Designing an antibody Fv against a DOMON-like domain

The target is a DOMON-like domain-containing protein from Pseudomonadota, possibly just one domain of it: MLHQLICHSDTPSAAVDRIDVAVARPEPGILALRYTVAGRIASISLAPPSEPQRTDDLWRTTCFEAFVEAAPGAGYYEFNLSPSSKWAAYHFTDYREGMALAELSPPAIITGANATHIDVDALIYLPANDEPWQLALTAVIEETDGAKSYWALKHPPGKADFHHSDGFVLELA

The starting antibody Fv is: VH: EVQLQQSGPELVKPGASVKMSCKASGYTFEDSRINWVKQSHGKSLEWIGRIFTDGGYTFYNQKFKGKATLTVDKSSRTAHMELRSLTSADSALYFCVREDEQYLRIMAYWGQGTTVTVSS VL: DILLTQSPAILSVSPGERVSFSCRASQSVYRFLHWYQQRTNGSPRLVIKYVKKLESGIPSRFSGSGSGTDFTLSINSVESEDIADYYCQQVKKSPTTFGGGTKLEIK

In silico complex, binder last:
Amino acid sequence: MLHQLICHSDTPSAAVDRIDVAVARPEPGILALRYTVAGRIASISLAPPSEPQRTDDLWRTTCFEAFVEAAPGAGYYEFNLSPSSKWAAYHFTDYREGMALAELSPPAIITGANATHIDVDALIYLPANDEPWQLALTAVIEETDGAKSYWALKHPPGKADFHHSDGFVLELA
Amino acid sequence: EVQLQQSGPELVKPGASVKMSCKASGYTFEDSRINWVKQSHGKSLEWIGRIFTDGGYTFYNQKFKGKATLTVDKSSRTAHMELRSLTSADSALYFCVREDEQYLRIMAYWGQGTTVTVSS
Amino acid sequence: DILLTQSPAILSVSPGERVSFSCRASQSVYRFLHWYQQRTNGSPRLVIKYVKKLESGIPSRFSGSGSGTDFTLSINSVESEDIADYYCQQVKKSPTTFGGGTKLEIK
Repeated sequence: MLHQLICHSDTPSAAVDRIDVAVARPEPGILALRYTVAGRIASISLAPPSEPQRTDDLWRTTCFEAFVEAAPGAGYYEFNLSPSSKWAAYHFTDYREGMALAELSPPAIITGANATHIDVDALIYLPANDEPWQLALTAVIEETDGAKSYWALKHPPGKADFHHSDGFVLELA
Repeated sequence: EVQLQQSGPELVKPGASVKMSCKASGYTFEDSRINWVKQSHGKSLEWIGRIFTDGGYTFYNQKFKGKATLTVDKSSRTAHMELRSLTSADSALYFCVREDEQYLRIMAYWGQGTTVTVSS
Repeated sequence: DILLTQSPAILSVSPGERVSFSCRASQSVYRFLHWYQQRTNGSPRLVIKYVKKLESGIPSRFSGSGSGTDFTLSINSVESEDIADYYCQQVKKSPTTFGGGTKLEIK
């Protein structure tokens, strides 16, 4: 099922018409994501293709993200997925606290783009369990003029804040 | 049960065009990725491109840009591929293939294939 | 494009023998390699996904192994229903590509 990401009202986009994401949990420890961006793709900054590599600060440019609370009270993971195949994974013990690198298998990222669409497919590995996962799904889009827009399933009131618990609205059994 | 029913064999002249169809039966056409694959007589398989049934947008193997055009008709649950400027090199078996929805880039559901024969 | 080289082109074995199919990639495809079976006059059928994960409904005599650039599909006791062409596919880099296939024959 497709879920639409909502552009934060403080950061309107000139280039992006819509962002959709399809989500699946094919196995207890695997999250599958398919982001689709529709718009004027020539106006979006896309990092060039690269070998998969753990890299910090990917959110400073176009980046797709998933936040996973894998069990109640166990904190959450943040995954950053670059169209280049660079990636990051962090674990937080609570809201923006206790950040550490998550020692997980590298996500698999496959990207396609044309004049009107970007597809970013990712296979993400987490510790397997039988708990329902609570997800926040987001994107940062940087345009070629440097403007950034912030997209999420749901935004809390005020500034864009992808870590806010209000955004974890998607349950994945 | 998902099935892809492809149109019948085509015998065509060099220089002509052909348009073949791939009709889905089942409940999931609307949010699908349909790939097209060429199988030449030496049995080699080549990916032609992919079309998304929700918006009709396409990605092509650069080798087939200008040769193949992929479209969808959501009302009839049918995907189409048109091949133009046919030559004997285009004689092949052409499959439509629906991707699996649980994993990434898995060609899970194959049609029976459409044979195209380009005769001089 | 990533080239996948399958060897040998033809495997001829007796029923009950173990057989292995080789697929070599021109660059690392990590774990993004799938195996398909195609019987005469049939469509390809997924056998193994992601190098070693057996597809539902495929007999346990099939297995996969390898990593990076070198991959193997194995059948530990060949049966007559296994007569087919076998193809590997990489999905790491666009365009997705297939190996040239290996034909399995029974003596």

The site is mostly β-strand, with a charged cluster (target Arg34, Asp119 and Asp121) beside a more hydrophobic patch (target Ala108, Ile110, Leu123 and Tyr125). At the start, heavy-chain Arg33 and Arg105 form salt bridges to the cluster, while light-chain aromatics rest on the patch. Residues are numbered sequentially along each chain.

All structures and outcomes here come from computation, not measurement. Each variant is built on the current lead, initially the starting Fv, and replaces it only if predicted affinity is higher.

1. What happens with glutamate in place of heavy-chain Tyr103 and proline in place of heavy-chain Leu104? Result: predicted affinity is much lower. The tyrosine's hydrogen bond to target Glu27 is at stake, as is the leucine's packing against target Arg34, Asp121, Ala122 and Leu123. The variant cannot be placed reliably, so neither substitution can be singled out.

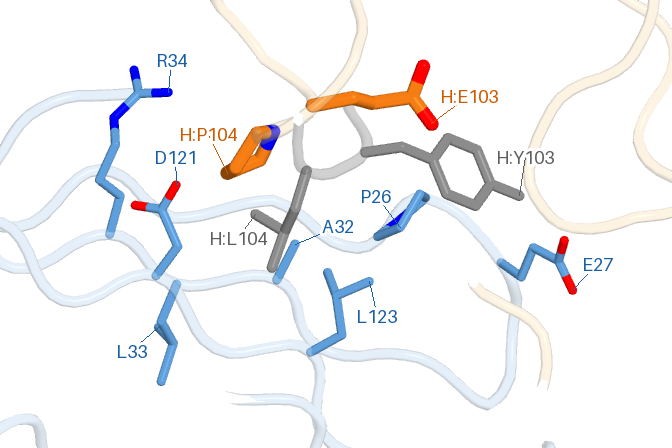
Heavy-chain Tyr103 to glutamate and Leu104 to proline near target Glu27, Arg34 and Leu123, with old side chains gray, new ones orange and target residues blue. Each close-up shows one of several predicted models, with close polar atoms joined by dashes; the text follows the consensus of the predictions, so the two can differ.

2. What about tyrosine in place of light-chain Phe32 and tryptophan in place of light-chain Tyr50? Result: predicted affinity is lower. Both rings keep their partners, target Ala108 and Leu123 respectively, and extend their packing. The new tyrosine also hydrogen-bonds to the backbone of target Ile109. These gains do not explain the decline, though heavy-chain Glu99 now lies near target Asp121 and may repel it.

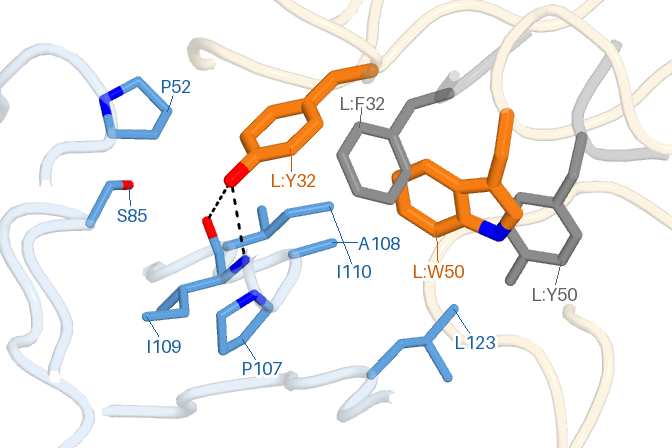
Light-chain Phe32 to tyrosine and Tyr50 to tryptophan, with target Ala108, Ile109 and Leu123.

3. How does the heavy chain fare with histidines in place of Arg33 and Phe52, phenylalanine in place of Asp100 and lysine in place of Arg105? Result: predicted affinity is far lower. No dependable binding position emerges. The two arginines between them pair with target Asp119 and Asp121, a job that mostly neutral histidine and shorter lysine may do poorly.

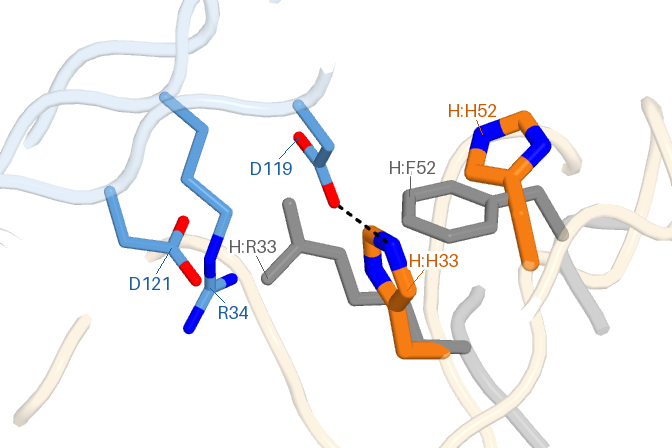
Histidines replacing heavy-chain Arg33 and Phe52, with target Arg34, Asp119 and Asp121.

4. What follows from tyrosine, glutamate and proline in place of heavy-chain Arg33, Tyr103 and Leu104, plus glycine in place of light-chain Arg31? Result: much lower predicted affinity. The Fv shifts, and heavy-chain position 33 trades two salt bridges for a hydrogen bond to target Asp119. The other new residues give up packing on target Glu27, Leu123 and Tyr125. The combined losses probably outweigh a new salt bridge from heavy-chain Glu99 to target Arg34.

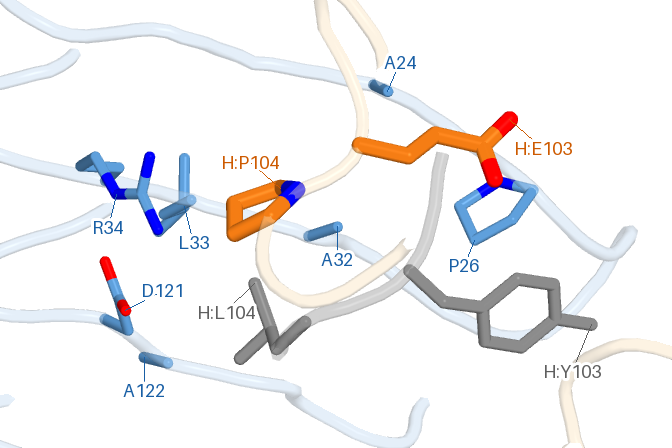
Heavy-chain Tyr103 to glutamate and Leu104 to proline, with target Pro26, Arg34 and Asp121.

5. What if tyrosine stands in place of heavy-chain Arg33, glutamates in place of heavy-chain Gln102 and Tyr103, and glycine in place of light-chain Phe32? Result: predicted affinity is about unchanged. The arginine's salt bridges and the phenylalanine's contact with target Ala108 disappear. In possible compensation, the Fv moves so that heavy-chain Tyr33 hydrogen-bonds to target Asp119, heavy-chain Glu103 rests on target Pro26 and heavy-chain Glu99 pairs with target Arg34.

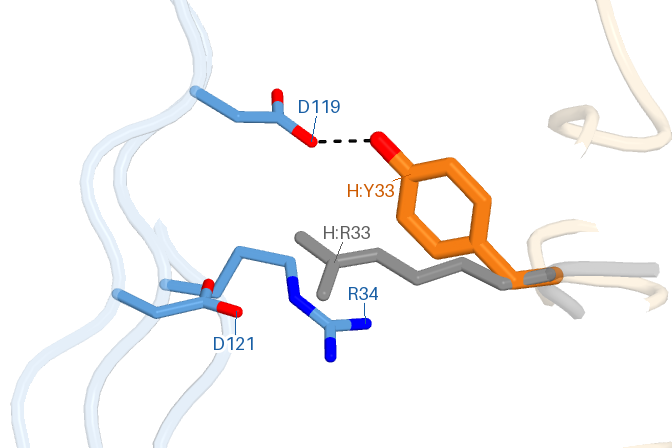
Tyrosine replacing heavy-chain Arg33, with target Arg34, Asp119 and Asp121.

6. How about tryptophan in place of heavy-chain Phe52 and arginine in place of light-chain Lys53? Result: this variant has lower predicted affinity. The larger ring lies against target Arg34 instead of Asp119. Arginine keeps the lysine's salt bridge to target Glu27 but loses its packing, so either substitution could be responsible.

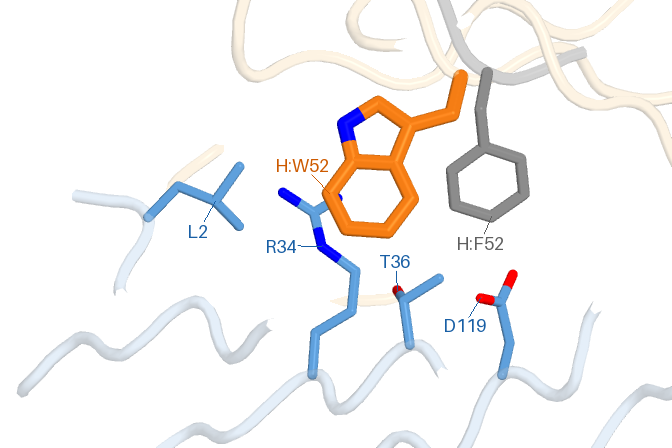
Tryptophan replacing heavy-chain Phe52, with target Arg34, Thr36 and Asp119.

7. What comes of isoleucine in place of heavy-chain Asp100 and tyrosine in place of heavy-chain Gln102? Result: predicted affinity is much lower. The original residues only graze the target and the new complex is uncertain, so contacts offer no explanation. These positions may help shape their loop, CDR-H3.

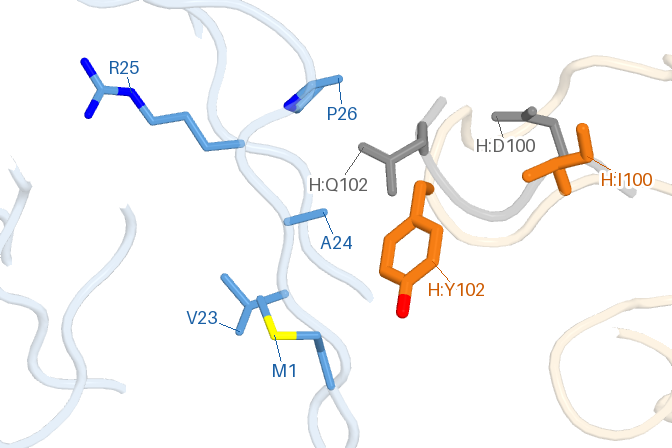
Heavy-chain Asp100 to isoleucine and Gln102 to tyrosine, with target Ala24, Arg25 and Pro26.

8. What about glutamate in place of heavy-chain Gly55 and glutamine in place of light-chain Arg31? Result: predicted affinity is higher, and this variant becomes the current lead. Where glycine makes no lasting contact, glutamate reaches target His117, packing against it and forming a hydrogen bond. Glutamine gives up the arginine's hydrogen bond to target Tyr125. The histidine contact is a plausible source of the gain, but the substitutions are not tested separately.

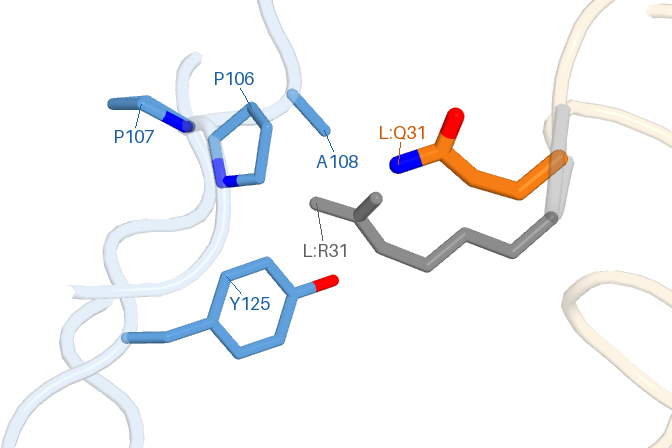
Glutamine replacing light-chain Arg31, with target Ala108 and Tyr125.

9. What happens with arginine and serine in place of heavy-chain Tyr57 and Arg105, and tryptophan and isoleucine in place of light-chain Phe32 and Val91? Result: predicted affinity is far lower. The variant has no trustworthy placement. Possible costs include the tyrosine's hydrogen bonds to target Thr36 and Asp119, and serine's inability to match the arginine's salt bridge to target Asp121 or its bulk against target Ile110.

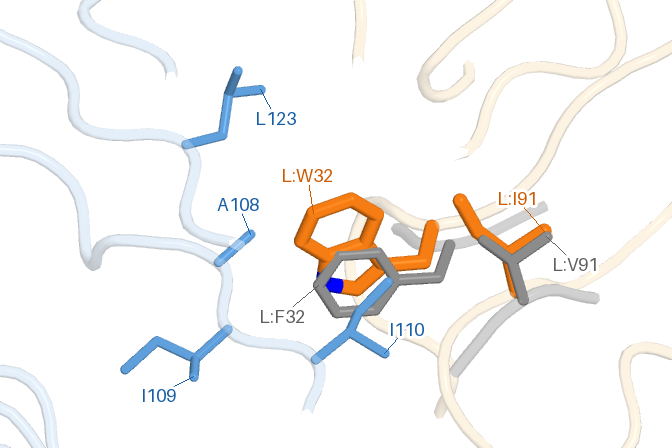
Light-chain Phe32 to tryptophan and Val91 to isoleucine, with target Ala108 and Ile110.

10. How does the Fv respond to lysine, tryptophan and arginine in place of heavy-chain Arg33, Phe52 and Tyr103, with alanine in place of light-chain Tyr50? Result: much lower predicted affinity. The substitutions alter the partners of target Asp119, Asp121 and Glu27 and remove a ring from against target Leu123. With no reliable structure, the cause stays open.

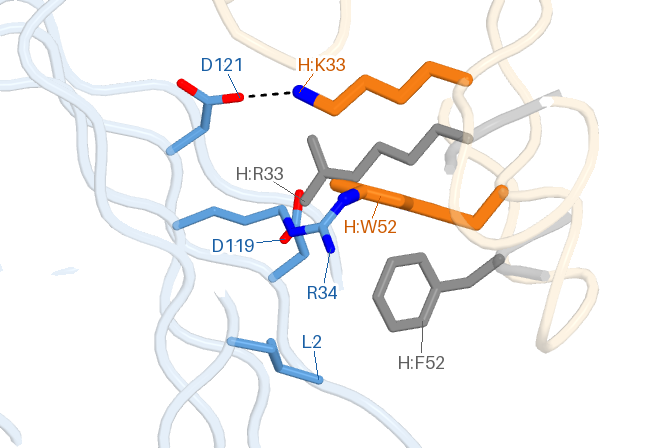
Heavy-chain Arg33 to lysine and Phe52 to tryptophan, with target Arg34, Asp119 and Asp121.

11. What follows from aspartate and phenylalanine in place of heavy-chain Tyr103 and Arg105, and alanine and glutamine in place of light-chain Phe32 and Lys92? Result: predicted affinity is higher, and all four enter the current lead. The Fv repositions. Heavy-chain Phe105 gives up the salt bridge to target Asp121 and lies across target Ile110, Asp121, Ala122 and Leu123, a largely nonpolar surface that should suit a ring. Light-chain position 92 exchanges a hydrogen bond to target Ser85 for bonds to target Tyr125 and the Pro106 and Pro107 backbone. The new aspartate and alanine only brush the target, while heavy-chain Glu99 gains a salt bridge to target Arg34. Credit belongs to the set.

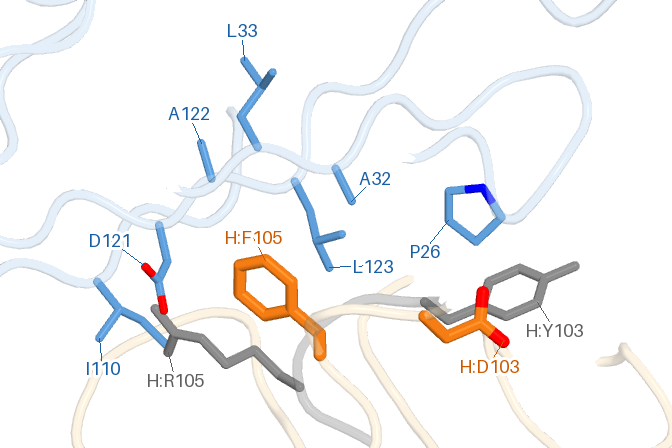
Heavy-chain Arg105 to phenylalanine and Tyr103 to aspartate near target Pro26, Ile110 and Leu123, with the old binder overlaid on the new pose.

12. What about isoleucine and leucine in place of heavy-chain Thr58 and Phe59, and serine and isoleucine in place of light-chain Tyr30 and Tyr50? Result: predicted affinity is far lower. Heavy-chain position 59 leaves target Gly112, Ala113 and Asp119. Light-chain position 30 loses target Ser105 and Pro106, and light-chain position 50 loses target Glu27 and Leu123. Smaller side chains probably cannot cover these surfaces as flat rings do.

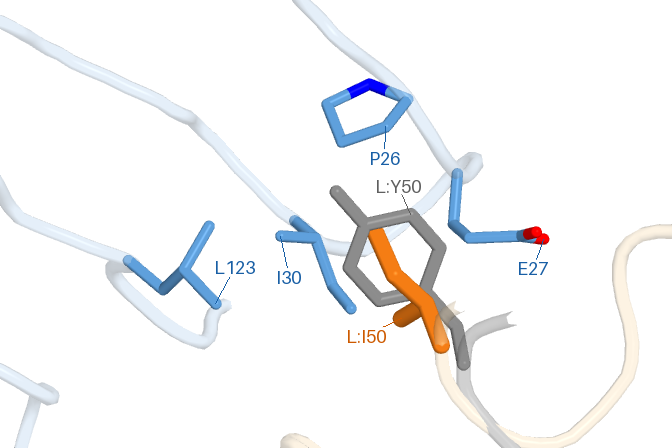
Isoleucine replacing light-chain Tyr50, with target Pro26, Glu27, Ile30 and Leu123.

13. What comes of leucine in place of heavy-chain Glu55 and phenylalanine in place of light-chain Tyr50? Result: predicted affinity is roughly level, and the current lead stays. Leucine loses the hydrogen bond to target His117 but still leans on it, while phenylalanine keeps all the tyrosine's packing partners. This suggests that coverage matters more than polar groups at these positions.

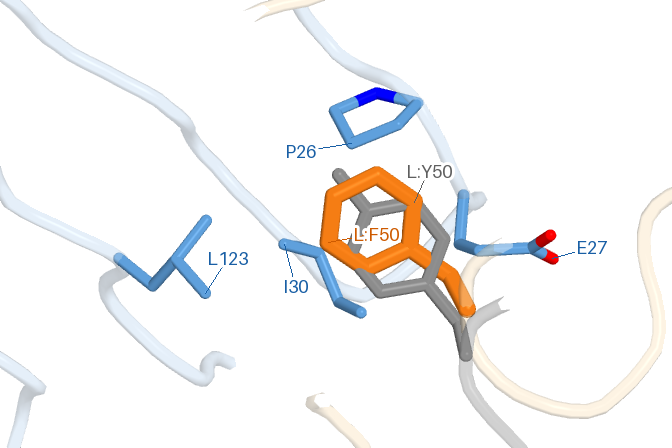
Phenylalanine replacing light-chain Tyr50, with target Pro26, Glu27, Ile30 and Leu123.

14. How about methionine in place of heavy-chain Tyr57 and arginine in place of heavy-chain Leu104? Result: lower predicted affinity. Methionine preserves the packing but not the hydrogen bond to target Asp119. Arginine loses the leucine's contacts with target Ala22, Ala32 and Leu33 and brings positive charge beside target Arg34, whose salt bridge to heavy-chain Glu99 disappears. Repulsion is a likely contributor.

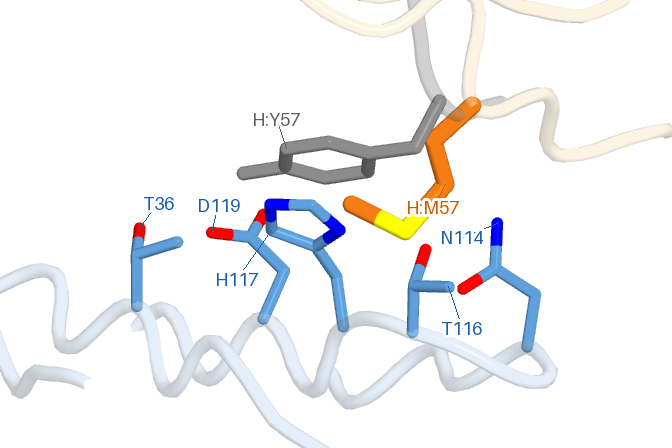
Methionine replacing heavy-chain Tyr57, with target Asn114, His117 and Asp119.

15. What happens with glycine in place of heavy-chain Asp54 and proline in place of heavy-chain Leu104? Result: predicted affinity is higher, making this the current lead. Neither aspartate nor glycine holds a target contact, and proline keeps only the leucine's packing on target Arg34, so direct contacts do not explain the gain. Loop geometry might: heavy-chain Arg50 takes over the salt bridge to target Asp121 from heavy-chain Arg33, which now hydrogen-bonds to target Thr36. The same proline appears in variants 1 and 4, so accompanying substitutions seem to matter.

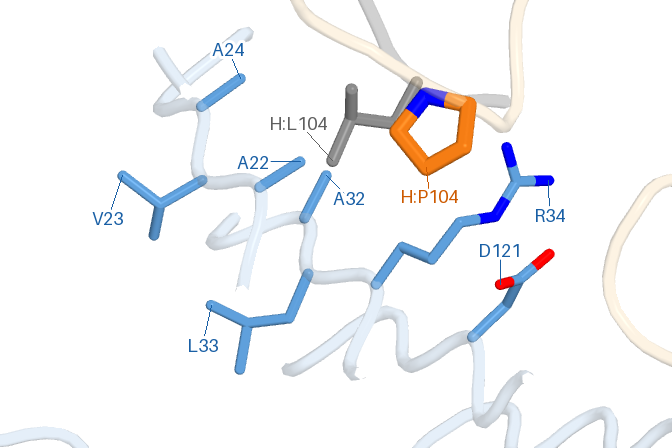
Proline replacing heavy-chain Leu104, with target Ala22, Ala32, Arg34 and Asp121.

16. How does the heavy chain fare with lysine, threonine, tyrosine and arginine in place of Arg33, Glu99, Asp103 and Phe105? Result: predicted affinity is much lower. The new lysine and arginine both pair with target Asp121, and tyrosine regains target Pro26. However, threonine cannot keep the salt bridge to target Arg34, and heavy-chain Arg50 loses its bridges to target Asp119 and Asp121. Disruption of this charge network plausibly outweighs the gains.

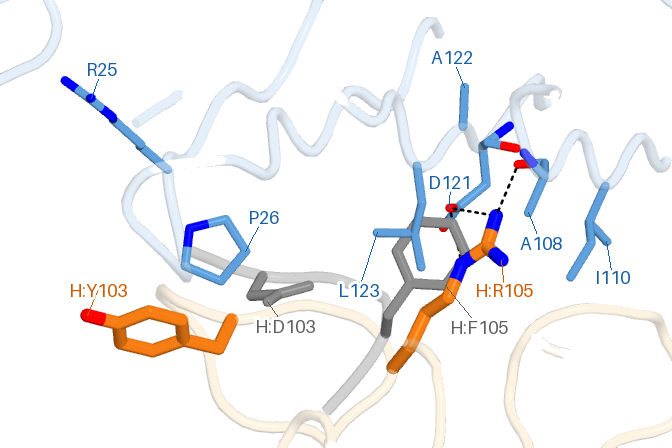
Heavy-chain Phe105 to arginine and Asp103 to tyrosine, with target Pro26, Ile110 and Asp121.

The best design is variant 15, with a confidently modelled interface and much higher predicted affinity than the start. It carries heavy-chain Gly54, Glu55, Asp103, Pro104 and Phe105, and light-chain Gln31, Ala32 and Gln92: VH: EVQLQQSGPELVKPGASVKMSCKASGYTFEDSRINWVKQSHGKSLEWIGRIFTGEGYTFYNQKFKGKATLTVDKSSRTAHMELRSLTSADSALYFCVREDEQDPFIMAYWGQGTTVTVSS VL: DILLTQSPAILSVSPGERVSFSCRASQSVYQALHWYQQRTNGSPRLVIKYVKKLESGIPSRFSGSGSGTDFTLSINSVESEDIADYYCQQVQKSPTTFGGGTKLEIK

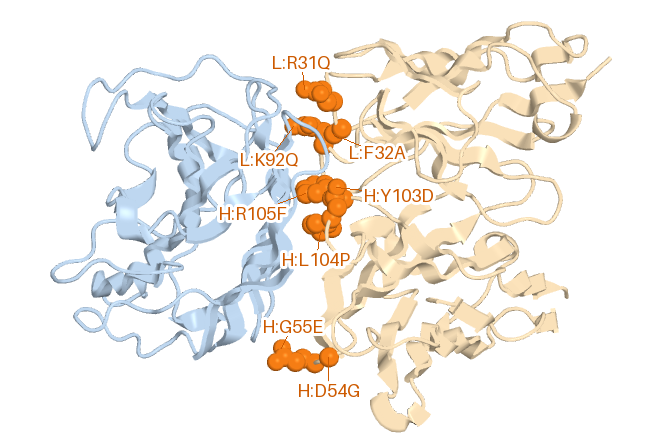
The final complex, with the target pale blue, the binder pale orange and side chains that differ from the start as orange spheres.

For this target, the predictions favor matched charges surrounded by aromatic rings. Heavy-chain Arg33 and Arg50 together engage target Asp119 and Asp121, while heavy-chain Glu99 pairs with target Arg34. Rings at heavy-chain positions 57, 59 and 105 cover the strands around target His117, Gly112 and Leu123, and rings at light-chain positions 30 and 50 reach the loops at target Pro106 and Pro26. The favored combinations also have a side chain at heavy-chain position 55 long enough to reach target His117, an uncharged residue at heavy-chain position 104, and a hydrogen-bonding glutamine at light-chain position 92.

The predictions disfavor removing several of those rings together, breaking up the salt bridges, or putting positive charge at heavy-chain position 104. Variants that introduce tryptophan, or a hydrophobic residue in place of heavy-chain Asp100, also all have lower predicted affinity. Because substitutions always arrive in groups, each single-position preference remains an inference.